The surface of the Halanaerobium competence protein ComFB covered by the binder was largely helical, with phenylalanine and isoleucine side chains lying among acidic, basic and small residues. The binder was a 77-residue miniprotein. All structures described here were modelled, and the effects on binding were estimated from them without experimental testing.

Target sequence: MSKNKNEHLKQKLNNITEEIVLEKLDDFLKREEFTDVCKDEKCLLDMATYALNRLPAKYVTSSKGEAFSKTEELEQQHSADVISVVIKAIKVVSENDNNYDK

Starting binder sequence: SMEEILKEAKEEFKKEAKKLKGLPNKELIKKFESAFVSVLLAHPDLPGDEPEIIEHLQEIHREVWEKYIEPELKKNQ

A model of the two together, with the target as the first chain:
């Protein structure tokens, strides 16, 4: 028996910002500039949480694919904010993990 | 200087946008975003003493997007 009547709703709430951040991390970490950056699960989670805590959440209940495709093409200006924060997240986490090379 | 960085970024965004004409929408969007990433990585000390420079870069990227990229996206719909 569930302790919270609304617990099942967690599966139906989707944060678009989370999807965007994770997609951009995947894309950006493939760049040659980041060849030596830590990419294990802990580092990825640190990068994602850094970025998500600095960006507004955008919750939807529709399919992730449908909500993402139409709106995102017209909202490119908001994408630049996300890009800046994700790049910063990679740099901050990378600098903390690379202190062994001092 | 900030003025040189913004001038170089604007020319880079324009050059990239013109090179991207005719591409499928997803590729157009990703490659234009990549130009912004390249500018940020070319200046590792940003924002340095000029915290507003990131906002200015975003404004320039948006301006080039509206002028060159949006029309291409609408042609492909």
């Amino acid at each position: 028996m569930s302790k919270n009547k609304n617990e099942h709703l967690k599966q139906k709430l989707n944060n678009i910002t989370e999807e965007i951040v994770l997609e951009k991390l995947d894309d950006f970490l493939k760049r040659e500039e980041f060849t030596d950056v830590c990419k294990d699960e802990k580092c990825l989670l640190d990068m994602a949480t850094y970025a998500l805590n600095r960006l507004p959440a955008k919750y939807v209940t529709s399919s992730k694919g449908e909500a993402f495709s139409k709106t995102e093409e017209l909202e490119q200006q908001h994408s630049a904010d996300v890009i800046s924060v994700v790049i910063k997240a990679i740099k901050v986490v990378s600098e903390n993990d690379n202190n062994y090379d001092k | 200087s900030m003025e040189e960085i913004l001038k170089e970024a604007k020319e880079e965004f324009k050059k990239e946008a013109k090179k991207l004409k005719g591409l499928p929408n997803k590729e157009l969007i990703k490659k234009f975003e990549s130009a912004f990433v390249s500018v940020l990585l070319a200046h590792p000390d940003l924002p340095g003493d000029e915290p507003e420079i990131i906002e200015h870069l975003q404004e320039i990227h948006r301006e080039v997007w509206e002028k060159y990229i949006e029309p291409e996206l609408k042609k492909n719909q």

In the starting design, which served as the first lead, binder helix 2 placed F36 against target I83, V37 against target F28, R31 and I87, and L41 against target E33 and F34. Binder K30 and E33 formed salt bridges with target D27 and K24, respectively, while binder S34 and S38 hydrogen-bonded to target R31. Binder helix 3 contributed Q58 and W65.

The binder variant Q58→L, in helix 3, roughly matched the current lead in predicted affinity. Leucine retained the contact with target A80 but gave up glutamine's packing against target D81 and its hydrogen bonds to D81 and S84. Those bonds may have offered little net benefit over bonds to water. Glutamine was kept.

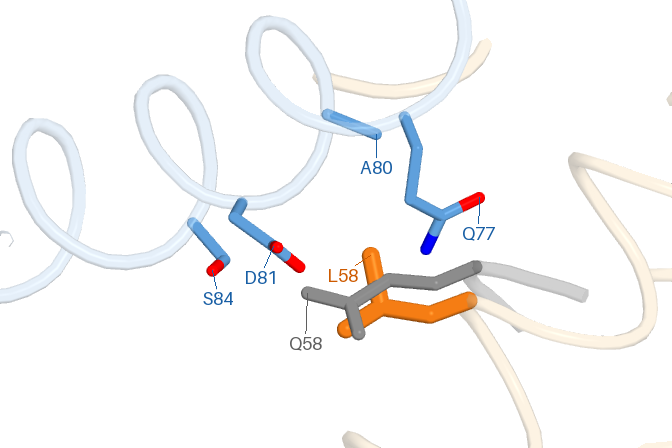
Binder Q58→L is shown beside target Q77, A80, D81 and S84, with the old side chain gray, the new one orange and the target residues blue. These views use one predicted model apiece and draw its polar contacts as dashes; the description keeps to bonds found in a majority of the models.

For this binder, I29→M in helix 2 was predicted to be about neutral. Isoleucine had no persistent contact, and methionine only grazed target E72. Elsewhere, binder L46 gained a backbone hydrogen bond to target K91 and binder P47 met target K88, while binder Q58 lost its packing against target D81. The mutation was not retained.

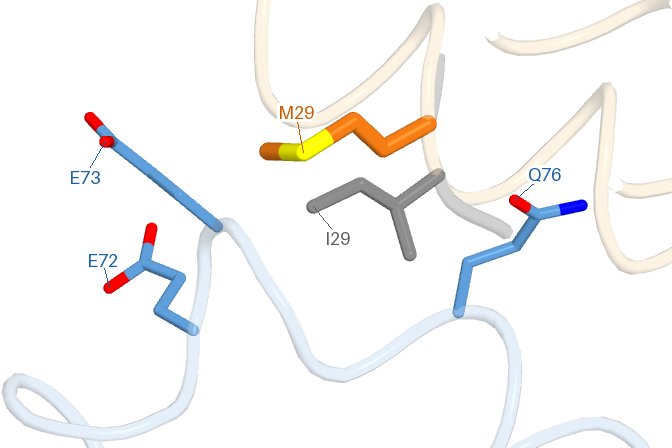
Binder I29→M is shown with target E72, E73 and Q76.

Adding I29→V was expected to make little difference to binding. The smaller valine, like isoleucine, made no lasting contact with the target, suggesting that this position was peripheral and tolerated several hydrophobic side chains. The current lead was unchanged.

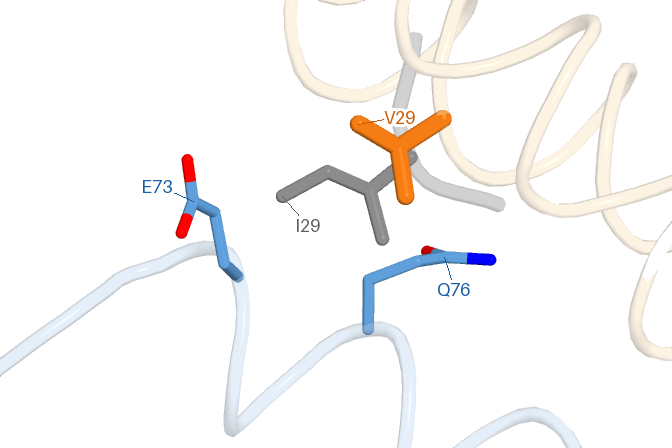
Binder I29→V is shown with target E73 and Q76.

The variant Q58→R had about the same computed affinity as the current lead. Arginine preserved the packing against target A80 and D81 and the hydrogen bond to S84, and formed a salt bridge with D81. Binder F36 also reached target S84, and binder D49 paired with target K88. The cost of desolvating these charges may have offset their attraction, and glutamine again remained.

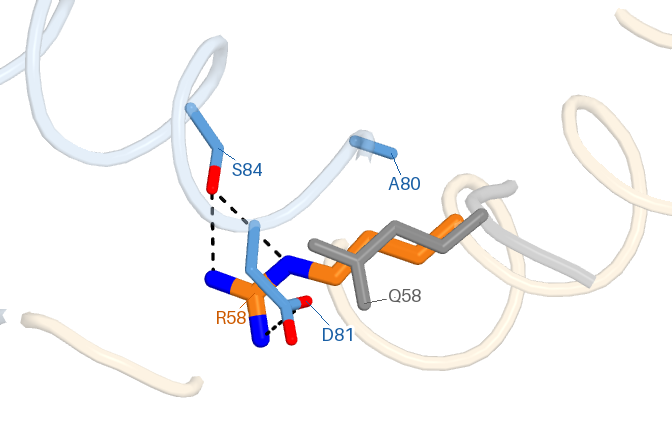
Binder Q58→R is shown with target A80, D81 and S84.

In helix 3, W65→A was essentially neutral for modelled binding. Alanine still lay against target Q76, as tryptophan had, so the large indole ring appeared to contribute little there. The mutation was not carried forward.

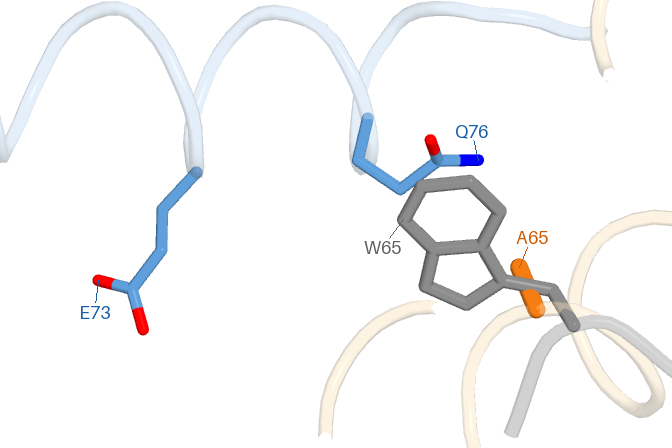
Binder W65→A is shown with target E73 and Q76.

Adding V37→Q/S38→W/W65→Y was predicted to make binding far weaker. The binder could not be placed reliably on the target, leaving the new contacts unknown. In helix 2, glutamine put a polar amide where valine had met target F28, R31 and I87, and tryptophan replaced the small serine bonded to target R31. Either could plausibly have disrupted the interface. Position 65 in helix 3 had tolerated alanine, but the three effects were not separated, and the design was set aside.

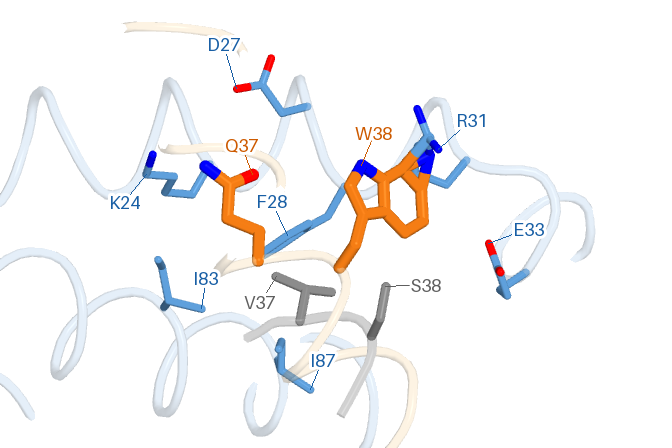
Binder V37→Q/S38→W is shown with target residues including F28, R31 and I87.

The helix 2 variant S38→F had lower predicted affinity than the current lead. Serine's hydrogen bond to target R31 gave way to a glancing contact from the phenyl ring. A small hydroxyl group able to accept a bond from arginine seemed to suit this site better than aromatic bulk, and serine was retained.

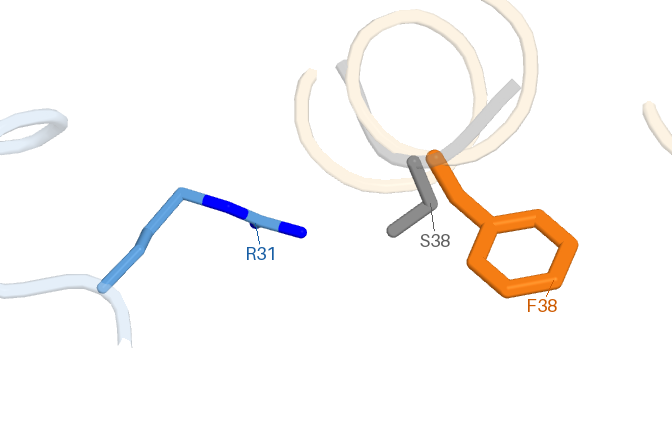
Binder S38→F is shown with target R31.

For this binder, E33→Y/P44→G/R62→Y greatly hindered predicted binding. No dependable model of the complex emerged. Binder E33, in helix 2, had paired with target K24 and rested against target I83, whereas P44 in the loop only brushed target K91 and R62 in helix 3 had no stable partner. Loss of the salt bridge and a more flexible loop were both possible causes, but no single mutation could be blamed. None was kept.

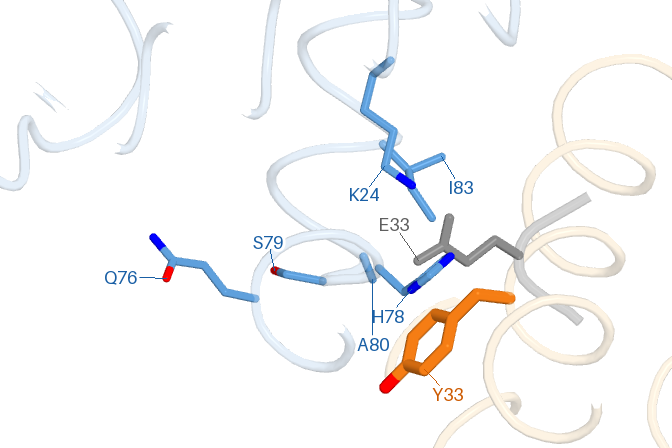
Binder E33→Y is shown with target residues including K24 and I83.

Adding F32→H in helix 2 was expected to tighten binding. Phenylalanine had made no sustained contact, and histidine only skimmed target Q76, so the local contacts did not explain the gain. Further away, binder L46 gained a backbone hydrogen bond to target K91, and target K88 gained packing from binder P47 and a salt bridge from binder D49. Binder Q58 ceased to pack against target D81. Each of these changes had also appeared in a neutral design, which left their role uncertain. This design became the current lead.

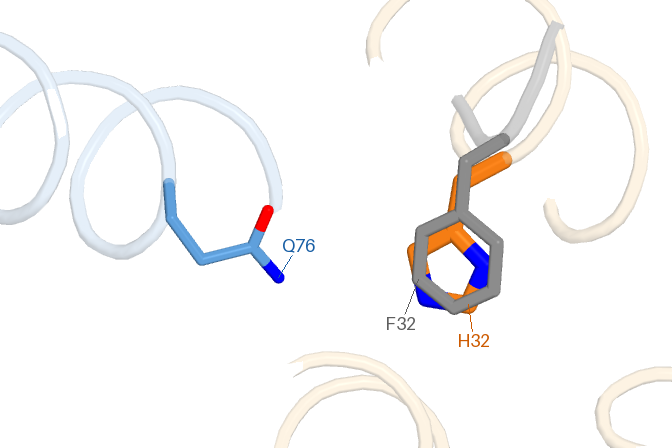
Binder F32→H is shown with target Q76.

The variant K30→F/F36→L/L46→S had reduced computed affinity relative to the new lead. In helix 2, F30 offered nothing in place of lysine's salt bridge to target D27, although L36 kept the contact with target I83 and added A80. In the loop, S46 lacked the backbone hydrogen bond to target K91 and scarcely reached target E95. Binder S34 also lost its bond to target R31. The combined loss of polar contacts may have been responsible, and the mutations were dropped.

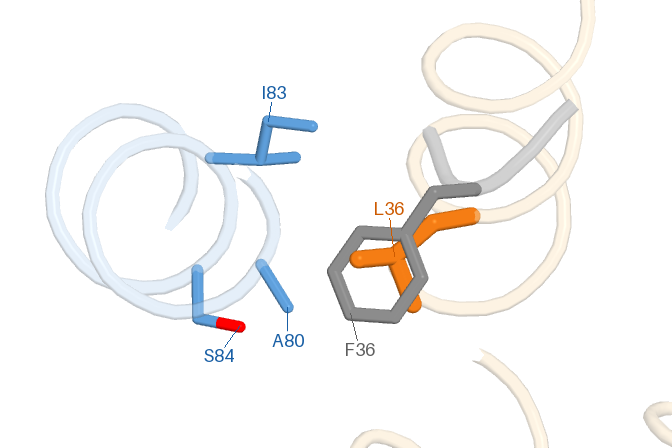
Binder F36→L is shown with target A80, I83 and S84.

For this binder, F36→W/G48→L/R62→W helped predicted binding. In the loop, where glycine had made only marginal contact with target K88, L48 packed against target S84 and I87 and formed a backbone hydrogen bond to S84. In helix 2, W36 covered target A80 as well as I83, while W62 in helix 3, like the arginine before it, touched the target only lightly.

The binder also shifted on the target. Its E33 packed against target K24 but approached the like-charged target D27, and its D49 exchanged the salt bridge with target K88 for a hydrogen bond to target Y50. Binder L46 and P47 lost their respective interactions with target K91 and K88. The new nonpolar packing from the loop was a plausible source of the gain, although this design alone could not establish that. All three mutations entered the current lead.

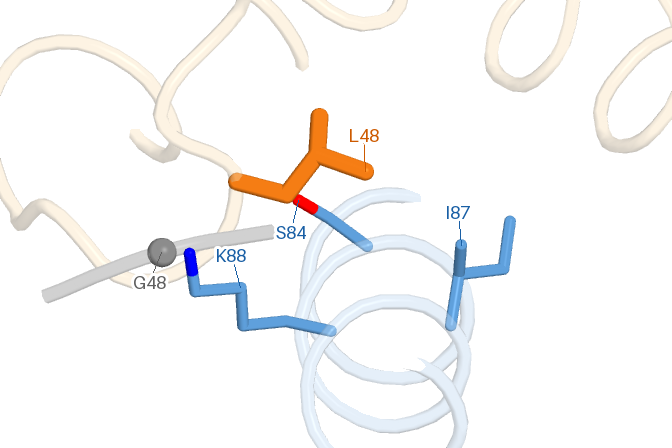
Binder G48→L is shown with target S84, I87 and K88, with the old binder superimposed on the new pose.

Adding E33→K/I54→V/L57→Y was predicted to weaken binding greatly. The charge reversal in helix 2 replaced the salt bridge to target K24 with two neighboring positive charges and removed packing against target K24, F28 and I83, although lysine found a partner in target E75. In helix 3, V54 still met target D81, and Y57 packed against target S84, which leucine had hardly touched. Binder L48 also reached target K88. Position 33 was the likeliest cause, but it was not tested alone. The current lead stood.

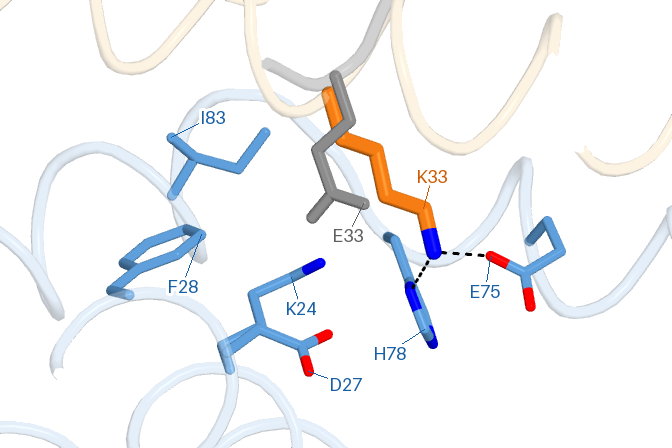
Binder E33→K is shown with target residues including K24, D27 and E75.

The helix 3 variant I54→Y fell below the current lead in modelled affinity. Tyrosine extended the contact with target D81 to S84 and V85, but binder L48 lost its packing against target S84 and I87, and binder L40 also parted from I87. The larger ring appeared to displace more useful contacts than it supplied, so isoleucine was kept.

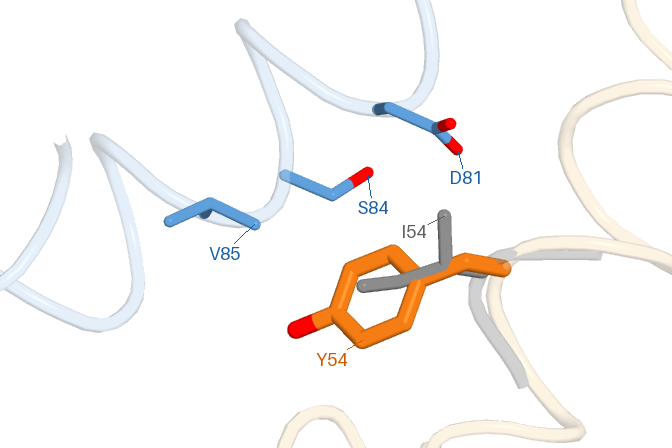
Binder I54→Y is shown with target D81, S84 and V85.

In the binder's loop, L48→A severely hindered computed binding. Alanine still touched target S84 but lost the backbone hydrogen bond to it and no longer reached target I87. Binder L40 also moved from target I87 to I83. This single mutation supported the inference that leucine's longer hydrophobic side chain anchored the loop against target I87. Leucine remained in the current lead.

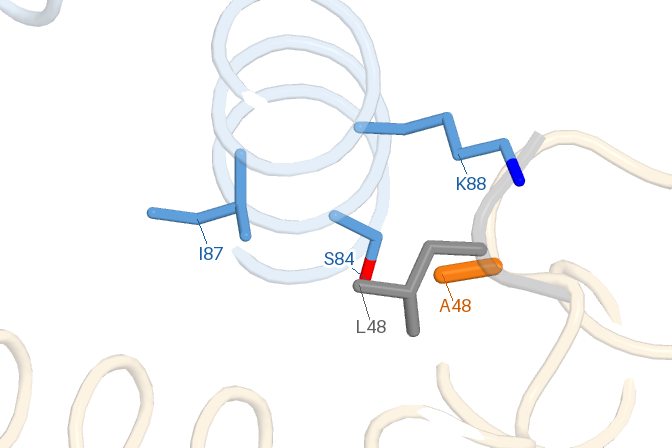
Binder L48→A is shown with target S84, I87 and K88.

Adding P44→W in the loop was expected to make binding weaker. Whereas proline had lain at the fringe of target K91, tryptophan packed against target F34, I87 and K91 and made a backbone hydrogen bond to K91. Binder D49 also regained its salt bridge with target K88. These added contacts did not account for the decline, which may instead have reflected the loss of proline's restraint on the backbone. Proline was retained.

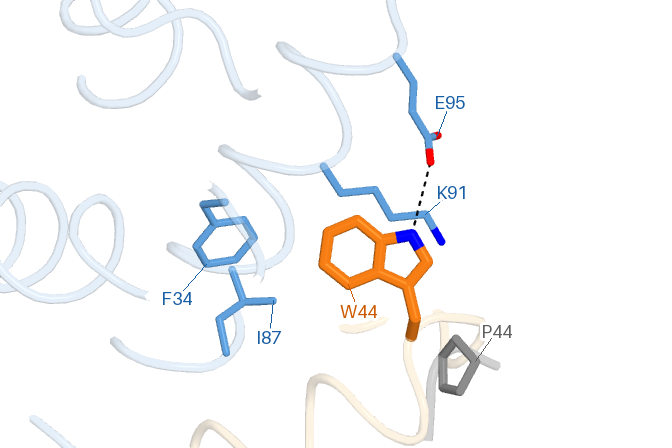
Binder P44→W is shown with target F34, I87, K91 and E95.

The variant W36→F, which restored the starting residue in helix 2, had higher predicted affinity than the current lead. Phenylalanine contacted target A80 and I83 just as tryptophan had, and binder Q58 gained packing against A80. The smaller ring may have let helix 3 settle more closely on the target. The result implied that the earlier gain from F36→W/G48→L/R62→W had come from one or both of the other mutations. Phenylalanine was carried forward.

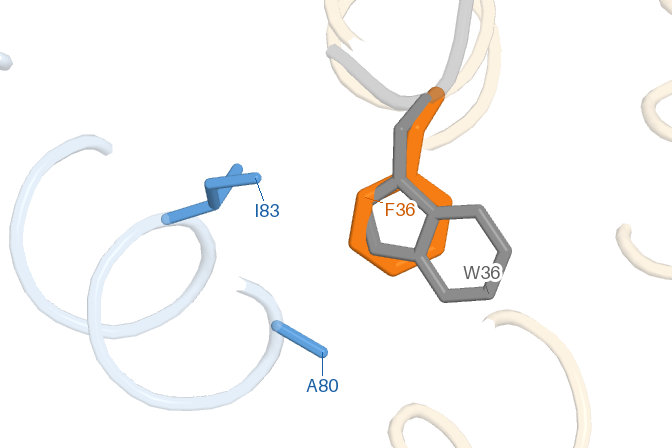
Binder W36→F is shown with target A80 and I83.

This last design ranked best overall. It differed from the start by F32→H/G48→L/R62→W, had a confidently modelled interface, and was predicted to bind far better than the starting design.

Final binder sequence: SMEEILKEAKEEFKKEAKKLKGLPNKELIKKHESAFVSVLLAHPDLPLDEPEIIEHLQEIHWEVWEKYIEPELKKNQ

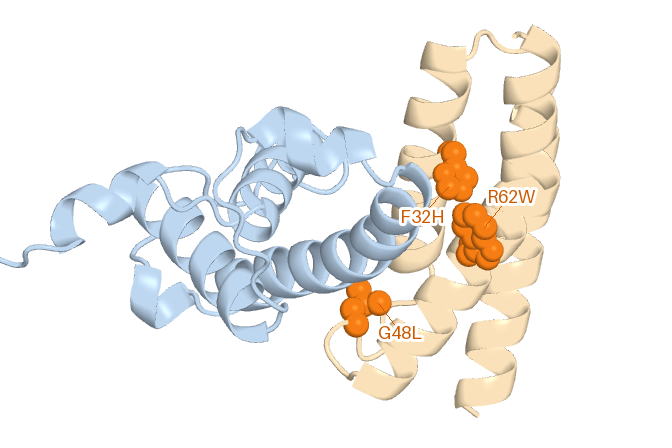
The whole final complex is shown with the target pale blue, the binder pale orange and the side chains that differ from the start as orange spheres.

Taken together, the predictions favored a binder that covered target F28, F34, A80, I83 and I87 with hydrophobic side chains of moderate size. Binder helix 2 supplied V37, L40, L41 and F36, the last preferred to tryptophan. In the loop, L48 reached target S84 and I87 and was strongly preferred to alanine. Around this core, the favored designs kept complementary polar groups: an acid at binder position 33 for target K24, serines at binder positions 34 and 38 for target R31, and lysine at binder position 30, initially paired with target D27. Of these, only S38 was tested by a single mutation. Histidine was favored over phenylalanine at binder position 32 for reasons that remained unclear, the contribution of binder W62 was never isolated, and binder positions 29, 58 and 65 tolerated the single substitutions tried.

The predictions disfavored aromatic replacements for binder S38, P44 and I54, even where these enlarged the residue's own contact with the target. On the weaker evidence of combined mutations, they also disfavored a positive charge beside target K24 and a polar residue in place of binder V37.